Engineer: The target is acyl-CoA thioesterase-1 from Oceanospirillales, with this sequence: MQKPIAKQRNHPWWRQWILYFGLPLMILAYTYSCSVASTPESLPQEGNILVLGDSLSAAYGIAPESGWVALLQTHLQEFGYAHQVVNASISGETTGGGLVRLPALLRQHRPVLVLVELGGNDGLRGLPPVAIRNNLAQILQLTQEAGAQAMLLGIYLPPNYGEIYTQKFANIYPELANQYDVPVIPFILAGIADQPESGLMQEDGIHPTQDAQPKILDNIWPHLHMLLP

The starting design is an 83-residue minibinder: MTEEEIKKARKVLKEMKKEAKEEGESFLGVFMEVLQDMTKEEAELFKKYFEYAENKGDKELLDKDEIEILKDWVEMKLKKLDE

Predicted starting complex, target first:
């Protein structure tokens, strides 16, 4: 019998996210984020900013205009920038799926910057960290070969995935950022997913609420603003 | 750890790898699903096996990262089962 082990529709392990918020992993990554982000070249005065992300960027469970990506477009306009944000994010997307779609997105939109917000679904599915890393590395390589800058938008997995797996996963983002000389935000849900009393996560314990979206943008904007002319 | 225990653990891990390949899923992902319903006796067997593989090397079946991750997961499961 090929499927007695696999209960493919009901995996309660994703619900354990809420029980382990606020663990020491966030503190370590926060200090590294402050010391690693450096030296970006300024973007052109105009052009497309492509968001290649998953449900965190696709506004899952909230109004699309309230998502942090939509708020980024508004924020750019408020600061007087001419850049246009193209949201190519898909709920449930993996690094492998994003890699497959990326060449066409680069040709179609010719972005000056690609924001890469992928890997969470890979991690939640237990993909080997080396496979996740290799896919993200290829995304960065293709982006740079197309003449665009890239920025990595990282996340942490819930602590119930174990210290070893979660640490190997979390390390992918700063390691790739160093290897490819790109800006990184190791944990875009800082102050959100690590604060369970905040009420900023949806009932699934995975997706941020509408109220969390401005805080996600606040985590990203200072780093992106450093790239803008 | 006995030869019979090693053979039993290896057989189950090979079946999980086969299932993962057939379903287009990751081996670690399959192990994670099995872990949810794993008994204390099964988790103890796997803990013994991963300790054995870590010390002696079982390069044909598990790589170093897999051993580290799986050992950590089984130890977490055993801790919860003792609560």
């Amino acid at each position: 019998m090929q499927k007695p082990i696999a209960k493919q529709r009901n995996h309660p392990w994703w619900r354990q996210w809420i029980l382990y918020f606020g663990l020491p992993l966030m503190i370590l990554a926060y200090t590294y984020s402050c010391s690693v982000a450096s030296t970006p070249e300024s973007l052109p005065q105009e052009g497309n900013i492509l968001v290649l992300g998953d449900s965190l960027s696709a506004a899952y469970g909230i109004a699309p205009e309230s998502g942090w990506v939509a708020l980024l477009q508004t924020h750019l306009q408020e600061f007087g920038y001419a850049h246009q944000v193209v949201n190519a994010s898909i709920s449930g997307e993996t690094t492998g799926g994003g890699l497959v779609r990326l060449p066409a997105l680069l040709r179609q939109h010719r972005p000056v910057l690609v924001l890469v917000e992928l890997g969470g679904n890979d991690g939640l599915r237990g993909l080997p960290p080396v496979a996740i890393r290799n896919n993200l590395a290829q995304i960065l390589q293709l982006t740079q070969e197309a003449g665009a800058q890239a920025m990595l938008l990282g996340i942490y997995l819930p602590p119930n995935y174990g210290e070893i797996y979660t640490q190997k996963f979390a390390n992918i983002y700063p390691e790739l950022a160093n290897q490819y000389d790109v800006p990184v935000i190791p944990f875009i849900l800082a102050g959100i997913a690590d604060q369970p009393e905040s009420g900023l996560m949806q009932e699934d314990g995975i997706h941020p609420t509408q109220d969390a979206q401005p805080k996600i943008l606040d985590n990203i904007w200072p780093h992106l603003h450093m790239l803008l002319p | 750890m006995t030869e019979e225990e090693i053979k039993k653990a290896r057989k189950v891990l090979k079946e999980m790898k086969k299932e993962a390949k057939e379903e287009g899923e990751s081996f670690l992902g399959v192990f994670m699903e099995v872990l949810q319903d794993m008994t204390k006796e099964e988790a103890e067997l796997f803990k013994k096996y991963f300790e054995y593989a870590e010390n002696k090397g079982d390069k044909e079946l598990l790589d170093k990262d897999e051993i580290e991750i799986l050992k950590d997961w089984v130890e977490m499961k055993l801790k919860k089962l003792d609560e």

Analyst: All the structures and changes in binding here are computational predictions, and none is confirmed by measurement.

Engineer: The first candidate is p.Ala53Val + p.Leu62Val + p.Asp72His. The binder's Asp72 lies against the target's Ile164 and hydrogen-bonds to the backbone of Glu163 and Ile164. The other two have no stable target contact. What happens?

Analyst: Predicted binding is greatly reduced. His72 touches the target's Gly162 and Ile164 but makes neither hydrogen bond, and the binder's Asp65 loses its salt bridge to target Lys168. A small carboxylate probably suits that backbone better than a ring, though the valines may also contribute.

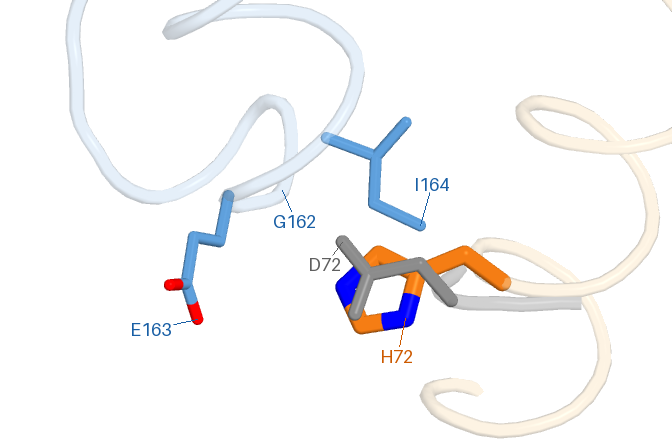
The p.Asp72His site near target Gly162, Glu163 and Ile164, with the old side chain gray, the new one orange and target residues blue. Only one of the repeated predictions is pictured each time, with dashes for its possible hydrogen bonds; the description keeps to bonds found in a majority of the models.

Engineer: What about p.Lys80Met? Lys80, in the binder's fourth helix, has no lasting contact with the target.

Analyst: Computed binding goes down. Met80 reaches the target's Phe21, but the binder shifts and its Ile69 leaves target Pro129. The new hydrophobic contact may come at the expense of the existing fit.

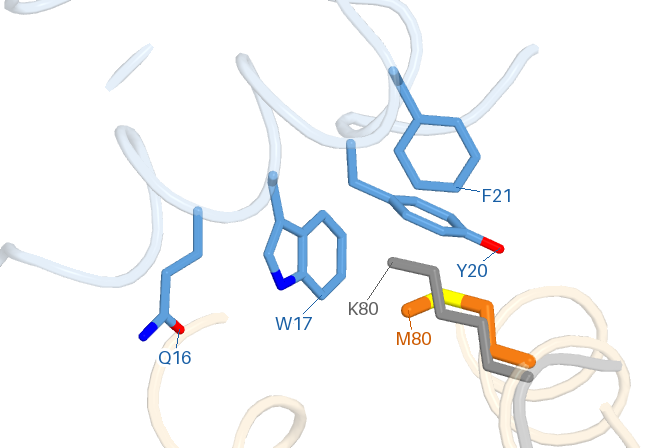
The p.Lys80Met site with target Gln16, Trp17, Tyr20 and Phe21.

Engineer: And p.Glu25Tyr + p.Leu28Gln + p.Gln36Phe? The binder's Glu25 has no stable contact, Leu28 grazes the target's Gly126, Pro128 and Tyr165, and Gln36 brushes its His11 and Trp13.

Analyst: The set is predicted to be very harmful. Gln28 hydrogen-bonds to the backbone of target Gly126, Phe36 rests on His11, and Tyr25 finds no partner. A polar group may sit poorly beside the target's proline and tyrosine rings, but the three effects cannot be separated.

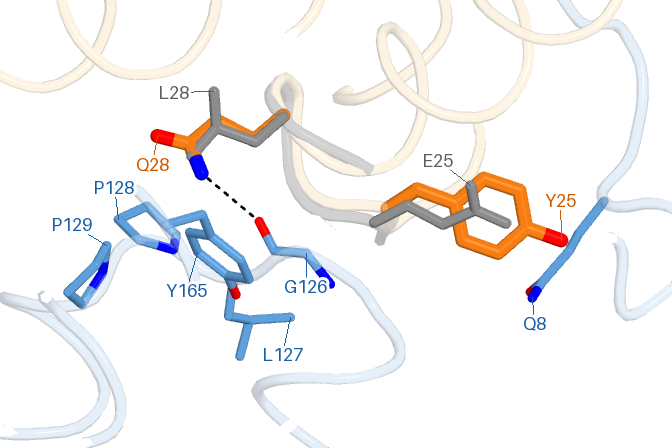
The p.Leu28Gln and p.Glu25Tyr sites with target residues including Gly126, Pro128 and Tyr165.

Engineer: How does p.Leu28Ala fare alone, given that leucine's light contact with the same three target residues?

Analyst: Computed binding drops sharply. The binder shifts, and Ala28 only skims target Gly126. Leucine's hydrophobic bulk probably fills space at the interface or supports the binder's second helix, which would fit the glutamine result too.

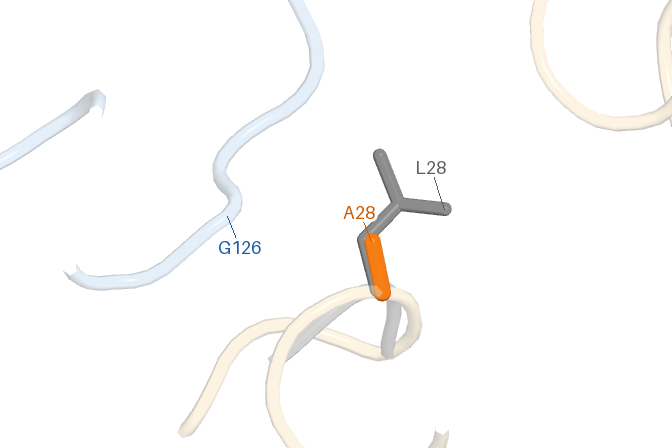
The p.Leu28Ala site beside target Gly126, with the old binder overlaid on the new pose.

Engineer: Take p.Ser26Pro + p.Asp65Glu + p.Asp82Glu. The binder's loop residue Ser26 hydrogen-bonds to the target's Gly126 backbone and touches Leu127. Asp65 pairs with target Lys168, and Asp82 has no steady partner.

Analyst: Predicted binding is improved, so this becomes the best design so far, with all three replacements carried forward. Pro26 lies along the target's Arg125, Gly126 and Leu127. Glu65 touches Pro129, Val130 and Lys168 and hydrogen-bonds to the Val130 backbone, while Glu82 stays free. The binder's Glu25 also gains a salt bridge to target Arg125, and its Leu28 settles on Gly126. Proline may stiffen the loop in a useful shape, though no replacement is isolated here.

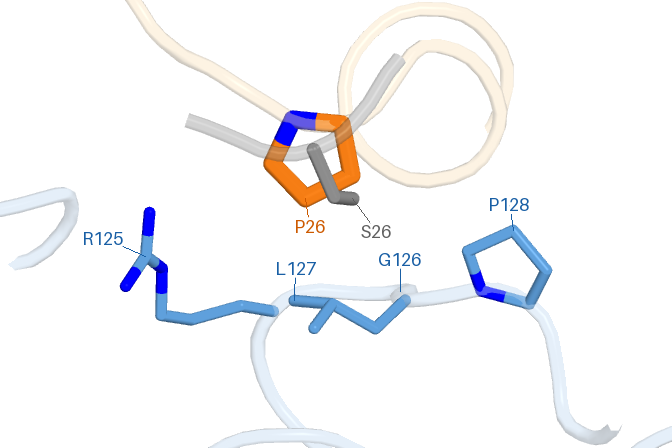
The p.Ser26Pro site with target Arg125, Gly126, Leu127 and Pro128.

Engineer: From there, what of p.Leu28Gln + p.Ile69Met + p.Trp73Val? The binder's Leu28 rests on target Gly126, and Ile69 on Pro129, Tyr165 and Lys168. Trp73 lies against target Tyr165 and hydrogen-bonds to the Tyr161 backbone.

Analyst: Predicted binding is greatly reduced, and the binder cannot be placed reliably enough to describe new contacts. Valine has neither tryptophan's broad ring nor its side-chain hydrogen-bond donor, so the combined changes plausibly undo the packing around target Tyr165.

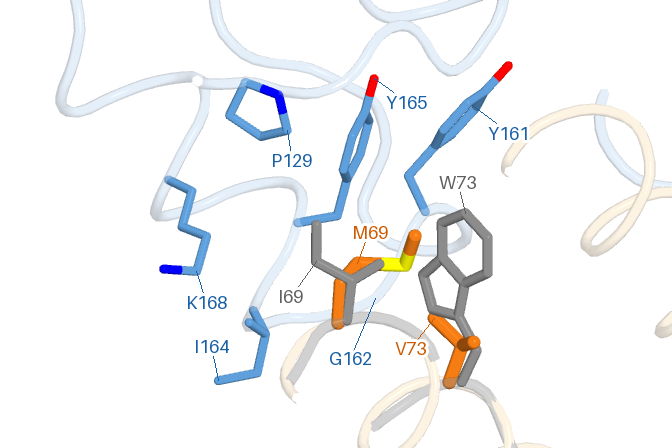
The p.Ile69Met and p.Trp73Val sites near target Pro129, Tyr161, Tyr165 and Lys168, with the variant overlaid on the earlier pose.

Engineer: And p.Glu33Met + p.Glu65Asp + p.Met76Phe? The binder's Glu33 grazes target Ile5 and His11, Glu65 spans Pro129, Val130 and Lys168, and Met76 sits on Gly162.

Analyst: Together they are predicted to be harmful. Asp65 makes just a salt bridge to target Lys168, and neither Met33 nor Phe76 holds a contact. A rigid ring may follow the surface at Gly162 less well than methionine, but the cause could lie with any of the three.

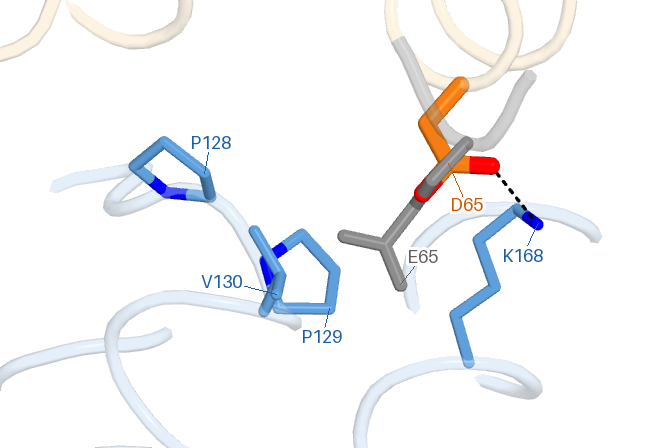
The p.Glu65Asp site with target Pro128, Pro129, Val130 and Lys168.

Engineer: What does p.Asp72Gln do? The binder's aspartate still touches target Ile164 and bonds to the backbone of Glu163 and Ile164.

Analyst: Computed binding goes down. Gln72 keeps those contacts and adds target Gly162, while the binder shifts and its Met32 and Gln36 leave target Trp13. The local contacts don't explain the loss. Aspartate's charge and short reach may suit backbone NH groups at the start of a target helix better than glutamine or histidine does.

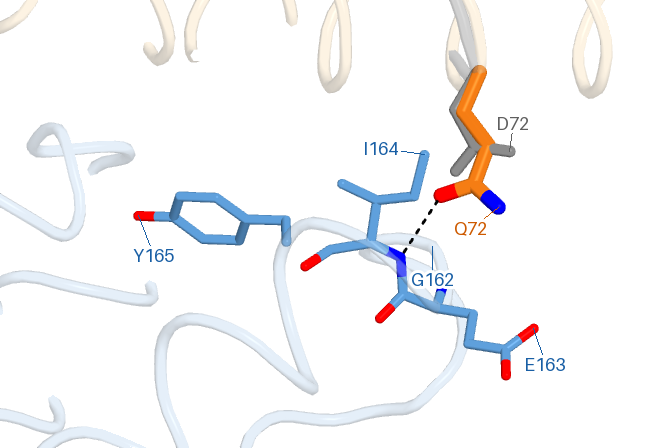
The p.Asp72Gln site with target Gly162, Glu163, Ile164 and Tyr165, with the old binder overlaid on the new pose.

Engineer: How about p.Leu62Ala, at a binder loop position with no stable target contact?

Analyst: It is predicted to be harmless, with no real gain, and is not carried forward. Ala62 also stays off the target, which probably explains the tolerance. The binder's Gln36 loses target Trp13 at no apparent cost.

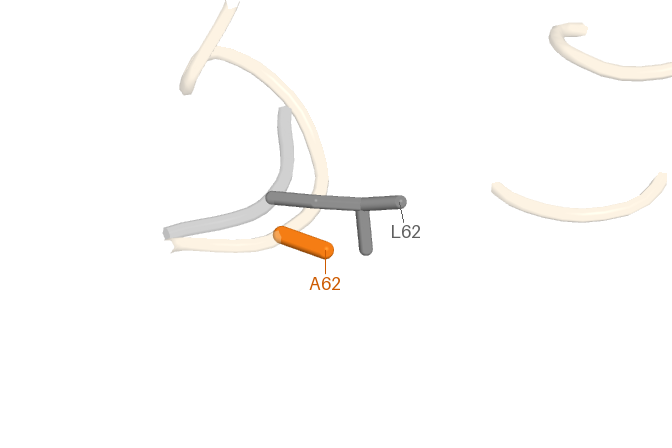
The p.Leu62Ala site, with the old binder overlaid on the new pose and no target residue close enough to draw.

Engineer: Consider p.Glu23Arg + p.Gly29Thr + p.Glu68Ala. The binder's Glu23 has no steady partner, Gly29 skims target Arg125 and Gly126, and Glu68 forms a salt bridge with Lys168.

Analyst: Computed binding falls steeply. Thr29 touches target Arg125 and bonds to its backbone, but the binder's Glu25 and Pro26 lose that arginine. Ala68 touches target Ile164 in place of the salt bridge, and Arg23 stays free. Crowding by threonine and the lost charge pairs are both plausible causes.

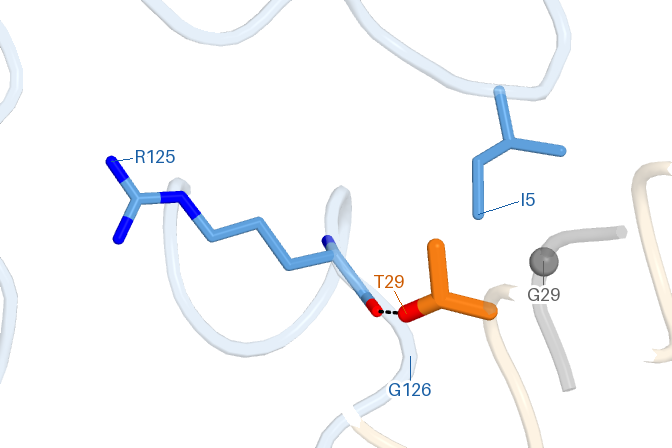
The p.Gly29Thr site with target Ile5, Arg125 and Gly126.

Engineer: What about p.Glu33Asp + p.Glu65Ser + p.Glu68Asn? The binder's Glu33 brushes target Ile5 and His11, Glu65 touches Pro129, Val130 and Lys168, and Glu68 pairs with that lysine.

Analyst: This candidate is predicted to be very harmful. The binder takes a different pose, with Asp33 paired to target Arg9 and no stable contact from Ser65 or Asn68. Removing both acids beside target Lys168 probably releases an electrostatic anchor, although Asp33 could help draw the binder elsewhere.

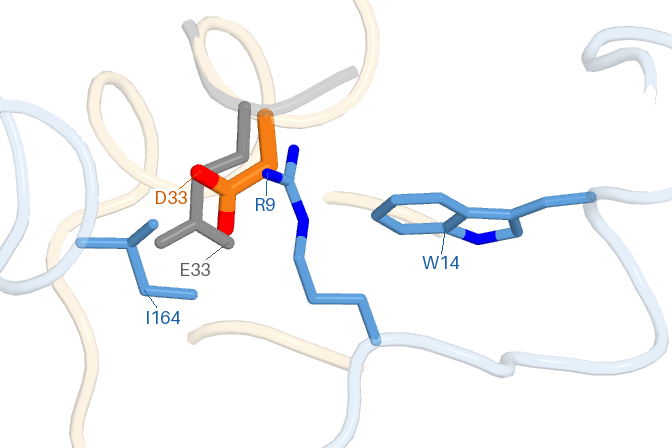
The p.Glu33Asp site with target Arg9, Trp14 and Ile164, with the old binder overlaid on the new pose.

Engineer: And p.Glu65Asp by itself? The binder's glutamate has those same three target contacts, including its hydrogen bond to the Val130 backbone.

Analyst: Predicted binding is essentially unchanged, and Glu65 stays. Asp65 gives up target Pro129 and Val130 but forms a salt bridge with Lys168, so either acid seems to serve. That suggests the earlier gain owes more to Pro26, though Glu82 is not excluded.

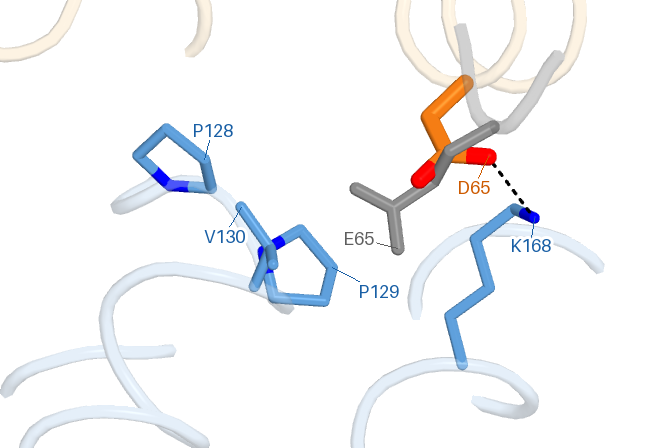
The p.Glu65Asp site beside target Pro128, Pro129, Val130 and Lys168.

Engineer: How does p.Glu25Thr + p.Glu68Asp + p.Ile69Met fare? The binder's Glu25 touches target Ile5 and pairs with Arg125, Glu68 pairs with Lys168, and Ile69 nestles against Pro129, Tyr165 and Lys168.

Analyst: Computed binding goes down a long way, and no dependable pose emerges. Threonine removes a charge, aspartate shortens another's reach, and methionine lacks isoleucine's branched shape. Both candidates with Met69 lack a reliable pose, which hints that the shape matters, but each has other replacements.

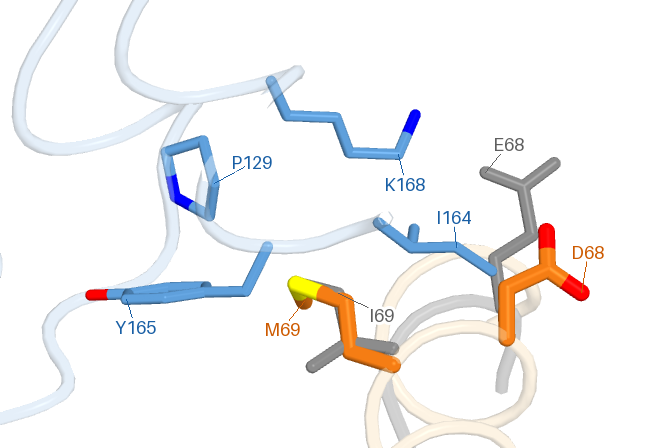
The p.Ile69Met and p.Glu68Asp sites with target Pro129, Ile164, Tyr165 and Lys168.

Engineer: What of p.Met76Leu, where the binder's methionine lies on target Gly162?

Analyst: Predicted binding is reduced. Leu76 only grazes the target's Asn160 and Gly162. Glycine leaves its backbone exposed, and a long, flexible methionine probably reaches that surface better than leucine or phenylalanine.

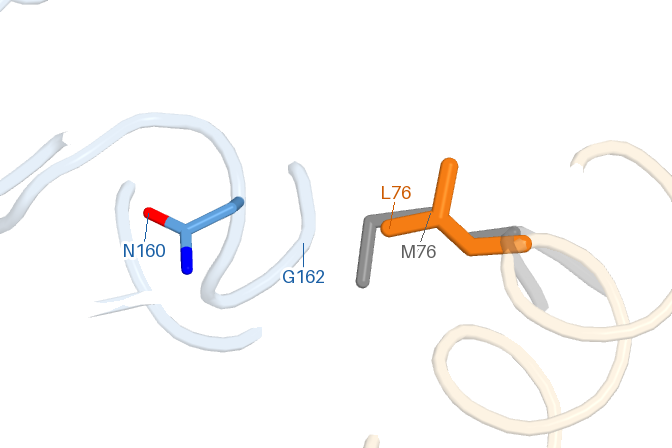
The p.Met76Leu site with target Asn160 and Gly162.

Engineer: And p.Met32Phe? Met32, in the binder's second helix, touches the target's Trp13 and Tyr161.

Analyst: This replacement is predicted to be helpful, and it joins the best design so far. Phe32 keeps target Tyr161 but not Trp13. As the binder shifts, its Gln36 also leaves Trp13 and its Leu28 leaves Gly126. The lost contacts don't explain a gain, but an aromatic ring may fit the tyrosine more snugly.

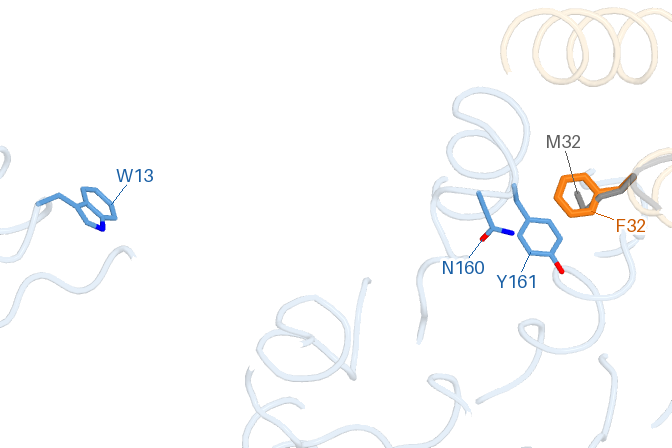
The p.Met32Phe site with target Trp13, Asn160 and Tyr161.

Engineer: On that design, what about p.Glu25Lys + p.Pro26Leu + p.Asp72Gly? The binder's Glu25 pairs with target Arg125, Pro26 covers Arg125, Gly126 and Leu127, and Asp72 bonds to the backbone of Glu163 and Ile164.

Analyst: Predicted binding is greatly reduced. Leu26 keeps proline's partners, but Lys25 has no stable contact and Gly72 hardly reaches target Ile164. Reversing a charge beside an arginine, loosening the loop and removing the backbone bonds could all contribute.

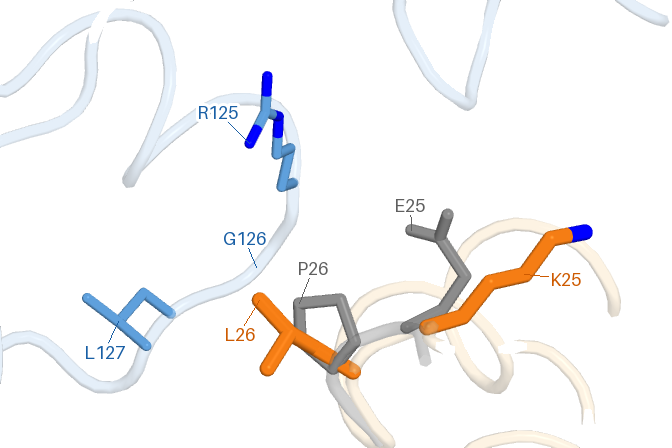
The p.Pro26Leu and p.Glu25Lys sites with target Arg125, Gly126 and Leu127, with the old binder overlaid on the new pose.

Engineer: Which design is best overall?

Analyst: The one carrying p.Ser26Pro + p.Met32Phe + p.Asp65Glu + p.Asp82Glu. Its predicted binding is improved over the start, and its interface is modelled with confidence. Its sequence is: MTEEEIKKARKVLKEMKKEAKEEGEPFLGVFFEVLQDMTKEEAELFKKYFEYAENKGDKELLDKEEIEILKDWVEMKLKKLEE

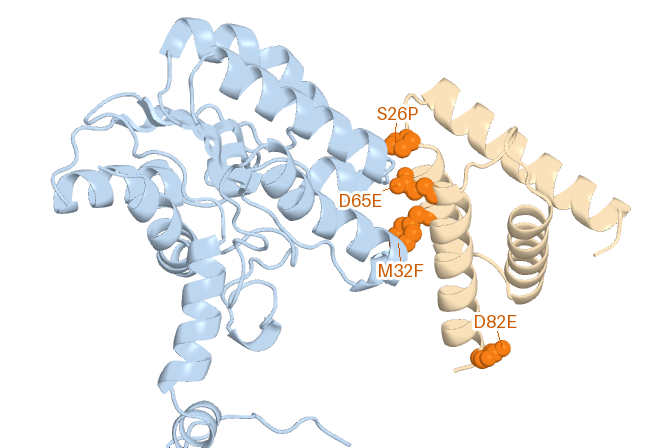
The whole final complex, with the target pale blue, the binder pale orange and side chains that differ from the start as orange spheres.

Engineer: So what does this target want from a binder?

Analyst: The predictions favor hydrophobic packing flanked by acids. Single replacements give the clearest support: a bulky leucine at binder position 28 by target Pro128, phenylalanine at 32 against Tyr161, aspartate at 72 for the Glu163 and Ile164 backbone, and methionine at 76 over Gly162. Either acid serves at 65, near target Lys168.

Combined replacements suggest, less firmly, proline at binder position 26 along the target's Arg125 to Leu127 stretch, glutamates at 25 and 68 for Arg125 and Lys168, and Ile69 and Trp73 against Tyr165. The predictions argue against shrinking those packing side chains, stripping the acids, or chasing outlying contacts such as target Phe21 at the expense of the central fit.